# Design review: a minibinder against the AbiEi antitoxin

The target is AbiEi from Burkholderiales, the antitoxin of a type IV toxin-antitoxin system. The site lies near its N-terminus, where helices and adjoining loops present leucines among acidic and polar side chains.

Target sequence: MAKSQKSTLLVILEAVQDLHAQEQVVTRETLAELTGLKLTTIDDRLGVLVDEGDIARVQRGVFVPVVRHAPARPMSKTVMPDGTVKIEIGDEVLTLTPREDRALANLMAGAAAQAVAIETGRNTAILAAELGEEVKRLRRQVIALEVRIDPNQGQLFSTPCTARAPAANGAQFERAV

Starting binder, 72 residues: GRKLSKKEKREFLMYLFRQYRKEYRKYLKEMRKEYKDGNYGLEALFDYLYEKYPEDAERFLREFRRYRRRRQ

All structures and outcomes here are computed rather than measured, so every binding effect is a prediction. Mutations always refer to the binder.

## K6R

Binder K6, in helix 1, has no stable contact with the target. Swap in K6R and the binder is predicted to bind much like the running best, the starting design. The arginine forms a salt bridge with target E14 but also nears the positive charge of target K6, so the effects may cancel. Lysine stays.

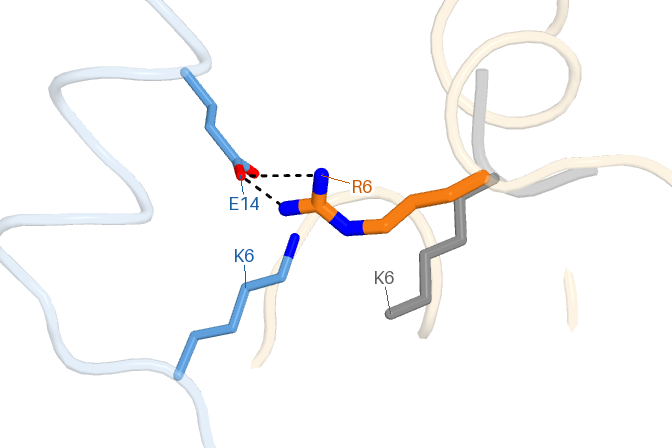
K6R beside target K6 and E14, with the old side chain gray, the new one orange and target residues blue. Dashes in these pictures mark polar contacts in a single prediction; a bond that most other predictions lack is treated as absent in the text.

## Y48F

Binder Y48, in helix 3, makes no lasting target contact. For the Y48F variant, the modelled interface binds better. Phenylalanine does not engage the target either, so the contacts leave the gain unexplained. Y48F is carried forward.

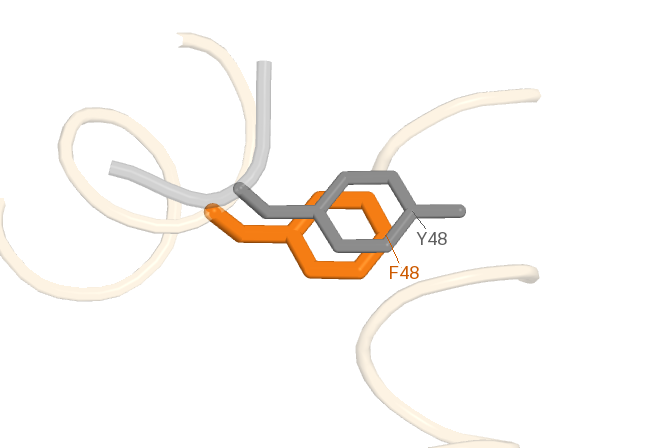
Y48F, with no target residue near enough to draw.

## R10S/R32H/L42D

Binder R10 in helix 1 forms salt bridges with target E14 and D18, R32 in helix 2 grazes target T35 to L37, and L42 in helix 3 rests on target L34. The R10S/R32H/L42D variant should bind far less tightly than the running best, and is dropped. No reliable complex emerges. Lost charge pairing or a carboxylate beside a leucine could be responsible, but this variant cannot separate them.

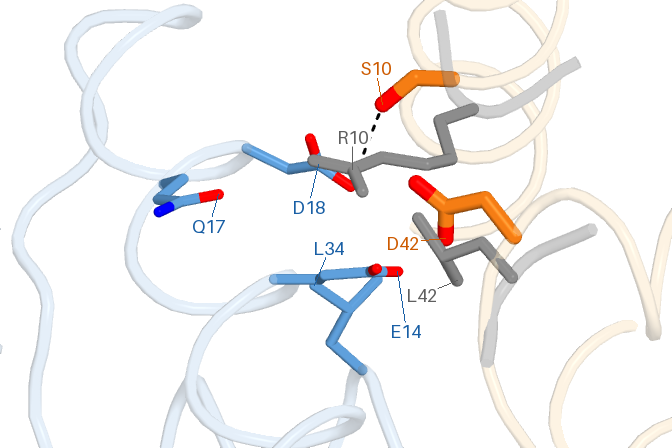
R10S and L42D with target E14, Q17, D18 and L34.

## F17I/R18Y/N39Y

In binder helix 1, F17 lies against target E33 and L34, while R18 hydrogen-bonds to target Q22 and touches Q24. Binder loop residue N39 meets target T8. Built from the running best, the F17I/R18Y/N39Y variant is predicted to be much the weaker binder. Its placement is uncertain, and no single mutation can be blamed. None is kept.

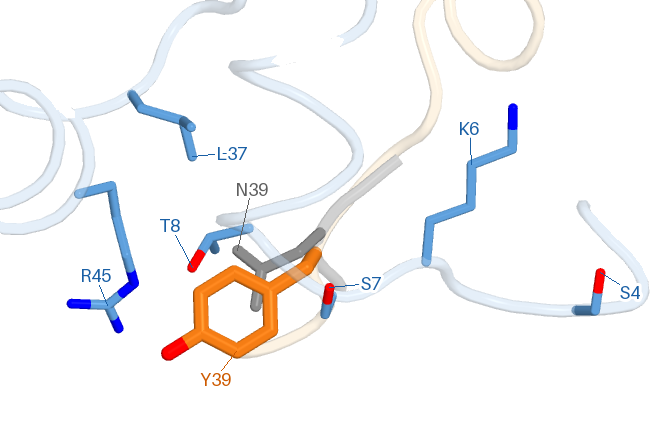
N39Y among target S4, K6, S7, T8, L37 and R45.

## R10I

Binder R10 lies along target E14 and D18 and pairs with their charges. Here is the call for R10I: predicted binding is sharply down. The variant has no dependable docking position, probably because a short hydrophobic side chain offers these acids no partner. Arginine stays.

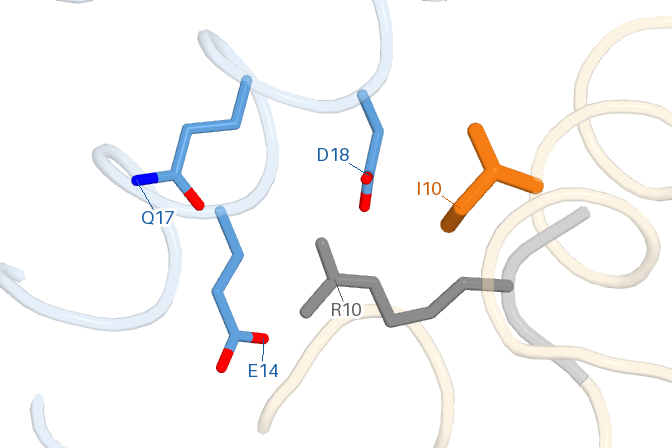
R10I with target E14, Q17 and D18.

## Y24N

Binder Y24, in helix 2, sits against target L34 and hydrogen-bonds to its backbone. Swap in Y24N and the design is expected to end up a far weaker binder. Its bound arrangement is unresolved. Asparagine can donate a hydrogen bond but likely lacks the reach and packing surface of tyrosine, which is retained.

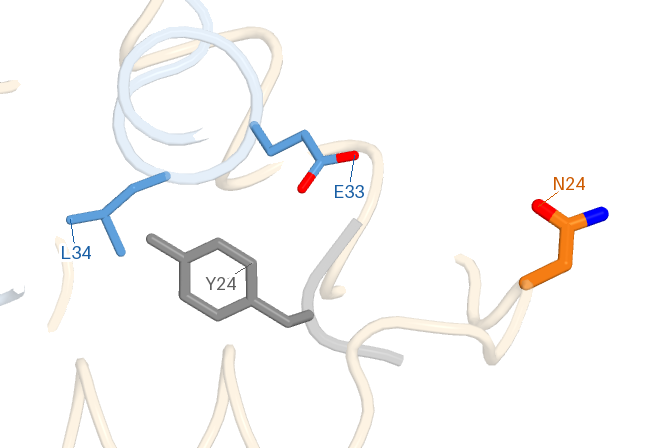
Y24N laid onto the earlier design's pose, near target E33 and L34.

## Y40R

Binder Y40, in the loop between helices 2 and 3, only brushes target V11. For the Y40R variant, the interface is predicted to bind far worse, and the mutation is discarded. No trustworthy pose results. So light a contact hardly explains the loss, though added positive charge may be unwelcome near the target's N-terminal lysines.

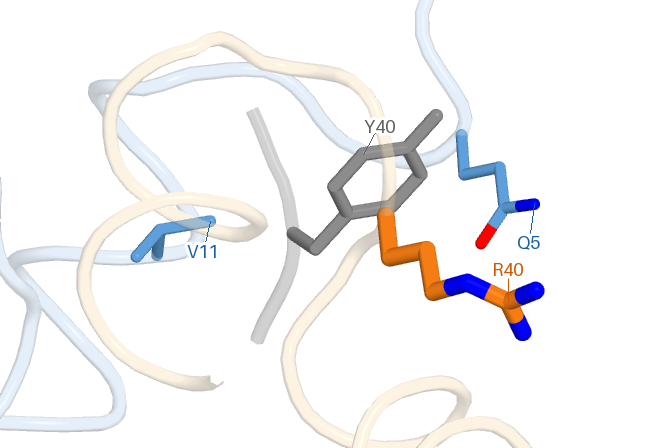
Y40R overlaid on the earlier design's pose, with target Q5 and V11.

## Y24K

Lysine replaces binder Y24, the tyrosine that packs and hydrogen-bonds at target L34. The Y24K variant should bind much less tightly than the running best. It cannot be placed with confidence. Lysine has length and a donor group, but its flexible, charged chain is probably a poor substitute for a ring against leucine. Tyrosine stays.

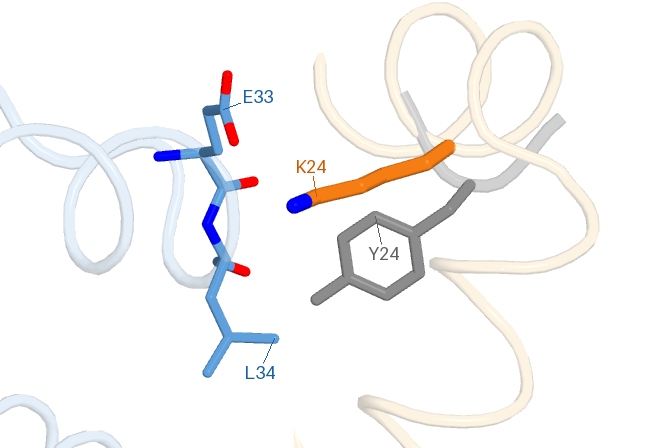
Y24K laid onto the earlier design's pose, beside target E33 and L34.

## R10W/N39L/E43D

Binder R10 pairs with target E14 and D18, and N39 touches target T8. Binder E43, in helix 3, forms a salt bridge with target K6 while lying near target E14. Made from the running best, R10W/N39L/E43D is by far the weaker binder in prediction, and is set aside. No clear binding mode appears. Losing the arginine could suffice, given R10I, but the other mutations may contribute.

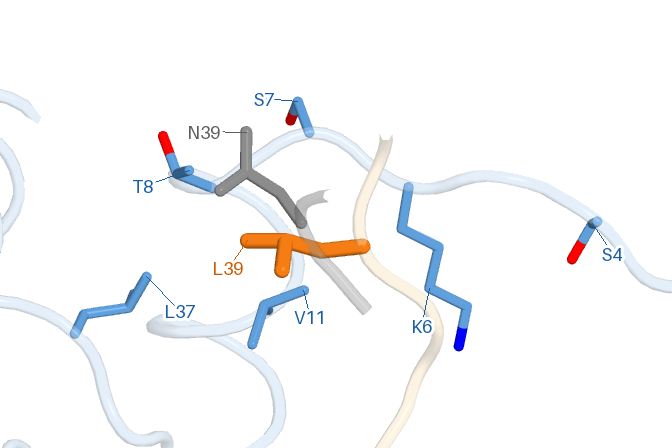
N39L with target S4, K6, S7, T8, V11 and L37.

## Y24W

A larger aromatic takes the place of binder Y24 against target L34. The call for Y24W: computed binding is down, though less steeply than with asparagine or lysine. Tryptophan still touches target L34 and hydrogen-bonds to the backbone of target E33 and L34. However, binder R10, L28 and L42 lose their packing against target D18, G36 and L34, respectively. The bulkier ring may shift the surrounding interface, and it is not adopted.

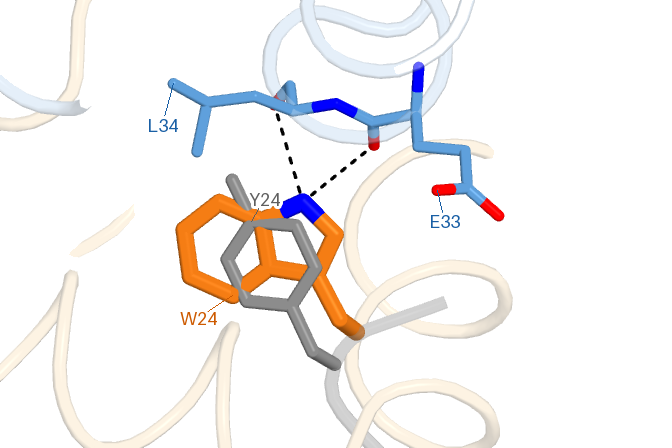
Y24W with target E33 and L34.

## N39P

Binder loop residue N39 rests against target T8. Swap in N39P and the design ends up a stronger predicted binder. Proline itself holds no steady contact, but neighbouring binder Y40 now packs against target T8 and V11. Proline's restricted backbone may shape the loop to present that tyrosine. N39P joins Y48F in the running best.

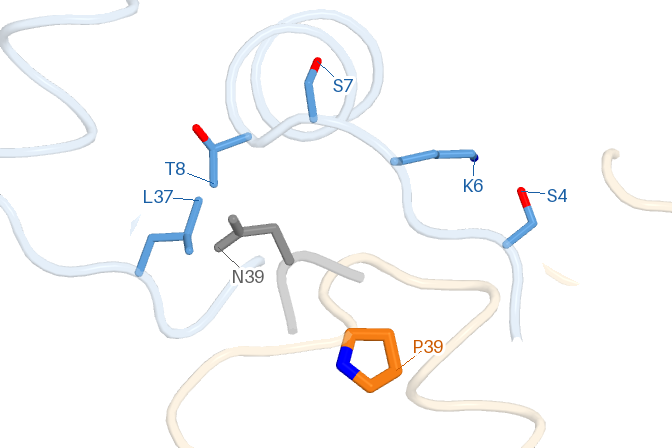
N39P among target S4, K6, S7, T8 and L37.

## F17I

Binder F17 now covers target L19, E33 and L34. For the F17I variant, the computed interface binds far worse. No convincing complex forms, which suggests that the smaller, branched isoleucine cannot span the leucine patch as the ring does. Phenylalanine remains.

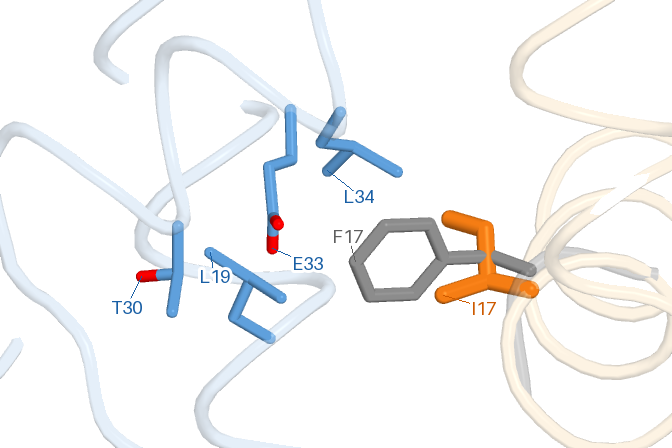
F17I overlaid on the earlier design's pose, with target L19, T30, E33 and L34.

## M14R/Y35R/G41S

Binder M14, in helix 1, nestles among target D18, L19, Q22 and L34. In the binder's loop, Y35 has no persistent contact and G41 skims target V11. The M14R/Y35R/G41S variant should bind far less tightly than the running best, and is dropped. Its position on the target is undetermined. Burying a charge against the leucines is a plausible cause, but is not tested alone.

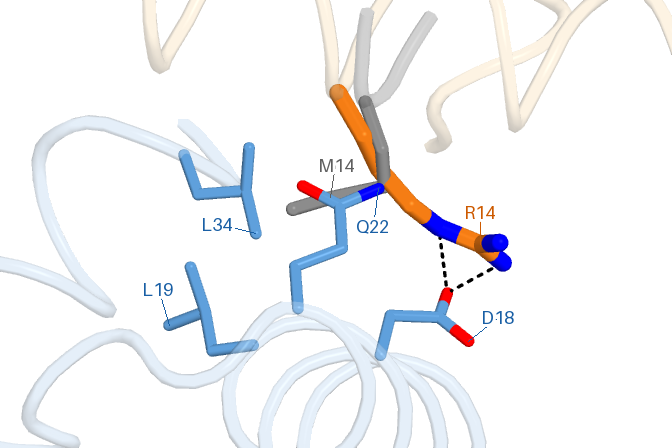
M14R with target D18, L19, Q22 and L34.

## E11A/M14V/M31F

Binder E11 in helix 1 and M31 in helix 2 lack stable target contacts, while M14 touches target D18, L19, Q22 and L34. Built from the running best, E11A/M14V/M31F is predicted to be the stronger binder, and all three mutations are carried forward.

Valine keeps methionine's partners, binder A11 gains a backbone hydrogen bond with target Q22, and binder F31 makes no steady contact. In the binder's loop, D37 and P39 gain backbone hydrogen bonds with target Q5 and K6, respectively, and P39 meets target T8. Binder L28 loses its packing against target G36, as does Y40 against target T8 and V11. Smaller side chains and less negative charge may help helix 1 settle on this acidic surface, but the credit belongs to the set.

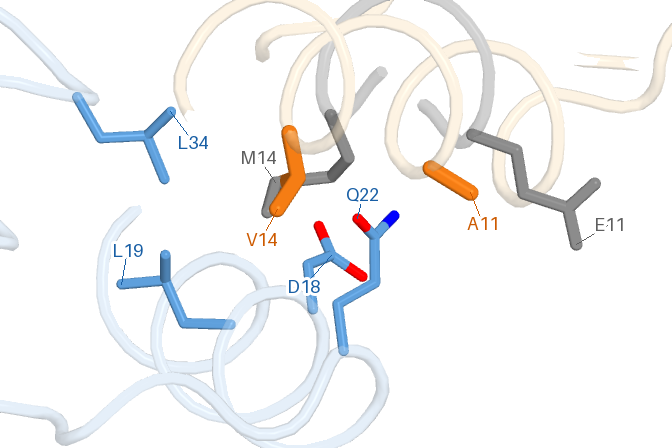
M14V and E11A with target D18, L19, Q22 and L34.

## R10Y

Binder R10 still pairs with target E14 and D18, close to the like charge of target K6. The call for R10Y: predicted binding is far down. Tyrosine hydrogen-bonds to target K6 and E14 and touches D18, and binder K6 picks up a salt bridge with target E14. Meanwhile, binder R18 loses hold of target Q22, and binder R32 loses its bond to the backbone of target G36. Neutral hydrogen bonds apparently cannot replace the charge pairing of arginine, which stays.

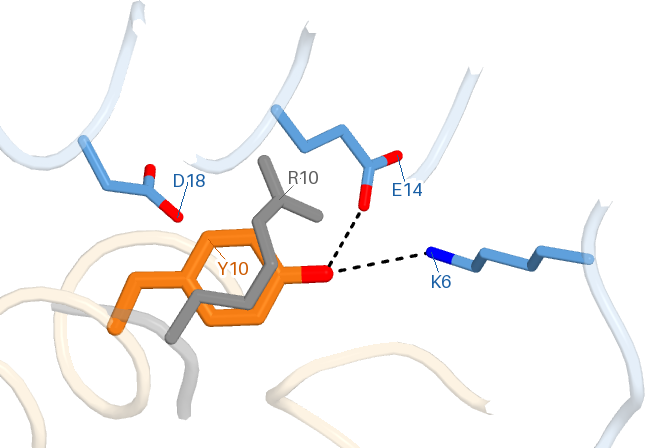
R10Y with target K6, E14 and D18.

## Y24F

This mutation removes only the hydroxyl through which binder Y24 bonds to the backbone of target L34. Swap in Y24F and the design is predicted to become a far weaker binder. It has no reliable pose and is not kept. With the other substitutions here, this suggests that the position needs both a ring and a hydrogen-bond donor.

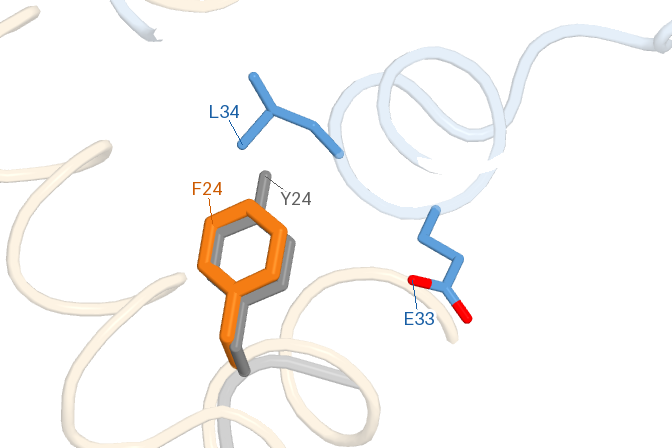
Y24F laid onto the earlier design's pose, with target E33 and L34.

## F48Y

Binder F48, which has no regular target contact, reverts to tyrosine. For the F48Y variant, the modelled interface binds about the same. Tyrosine just grazes target K3. The earlier benefit of phenylalanine may therefore depend on the surrounding sequence. The running best is unchanged.

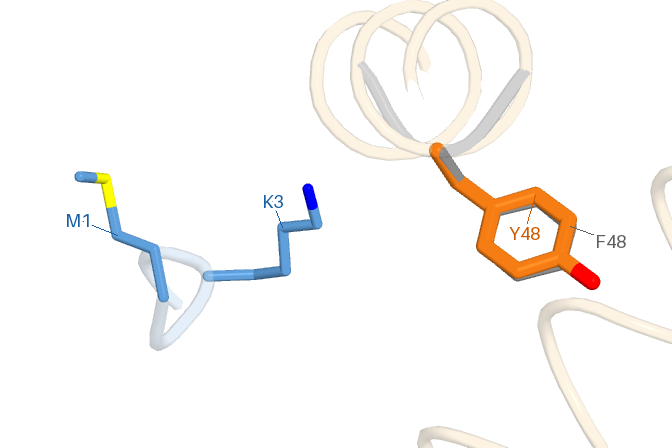
F48Y with target M1 and K3.

## E11A/M14V/M31F/N39P/Y48F

The overall best design carries these five mutations. It is predicted to bind far better than the start, with a confidently modelled interface.

Final sequence: GRKLSKKEKRAFLVYLFRQYRKEYRKYLKEFRKEYKDGPYGLEALFDFLYEKYPEDAERFLREFRRYRRRRQ

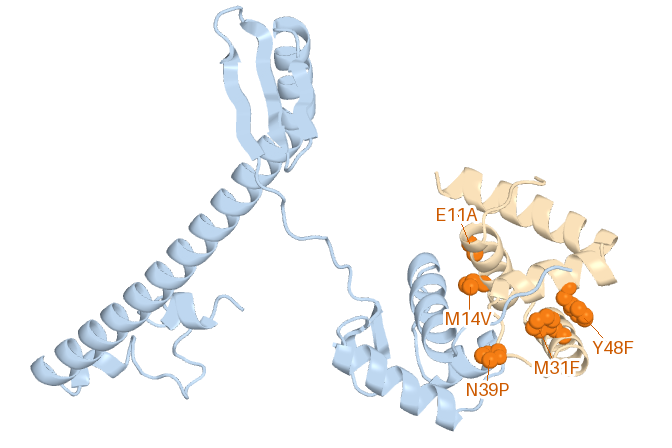
The whole final complex, with the target pale blue, the binder pale orange and side chains that differ from the start as orange spheres.

## What this target wants

The predictions favor a binder that covers target L19 and L34 with hydrophobic side chains and meets the surrounding acids with positive charge. The clearest preferences are arginine at binder position 10 for target E14 and D18, phenylalanine at 17 for the leucine patch, and tyrosine at 24 for both packing and a backbone hydrogen bond at target L34.

Binder V14 and L42 complete the hydrophobic cover. Around it, binder R18 bonds to target Q22, R21 and R25 pair with target E33, and E43 pairs with target K6, though none of these positions is tested alone. Proline is favored at binder position 39, probably for loop shape.

The predictions argue against trading binder R10 for a neutral residue, reducing F17 to isoleucine, putting arginine at 40, or changing the ring or hydroxyl of Y24. With less certainty, since the evidence comes from combined mutations, they also discourage charge at binder positions 14 and 42.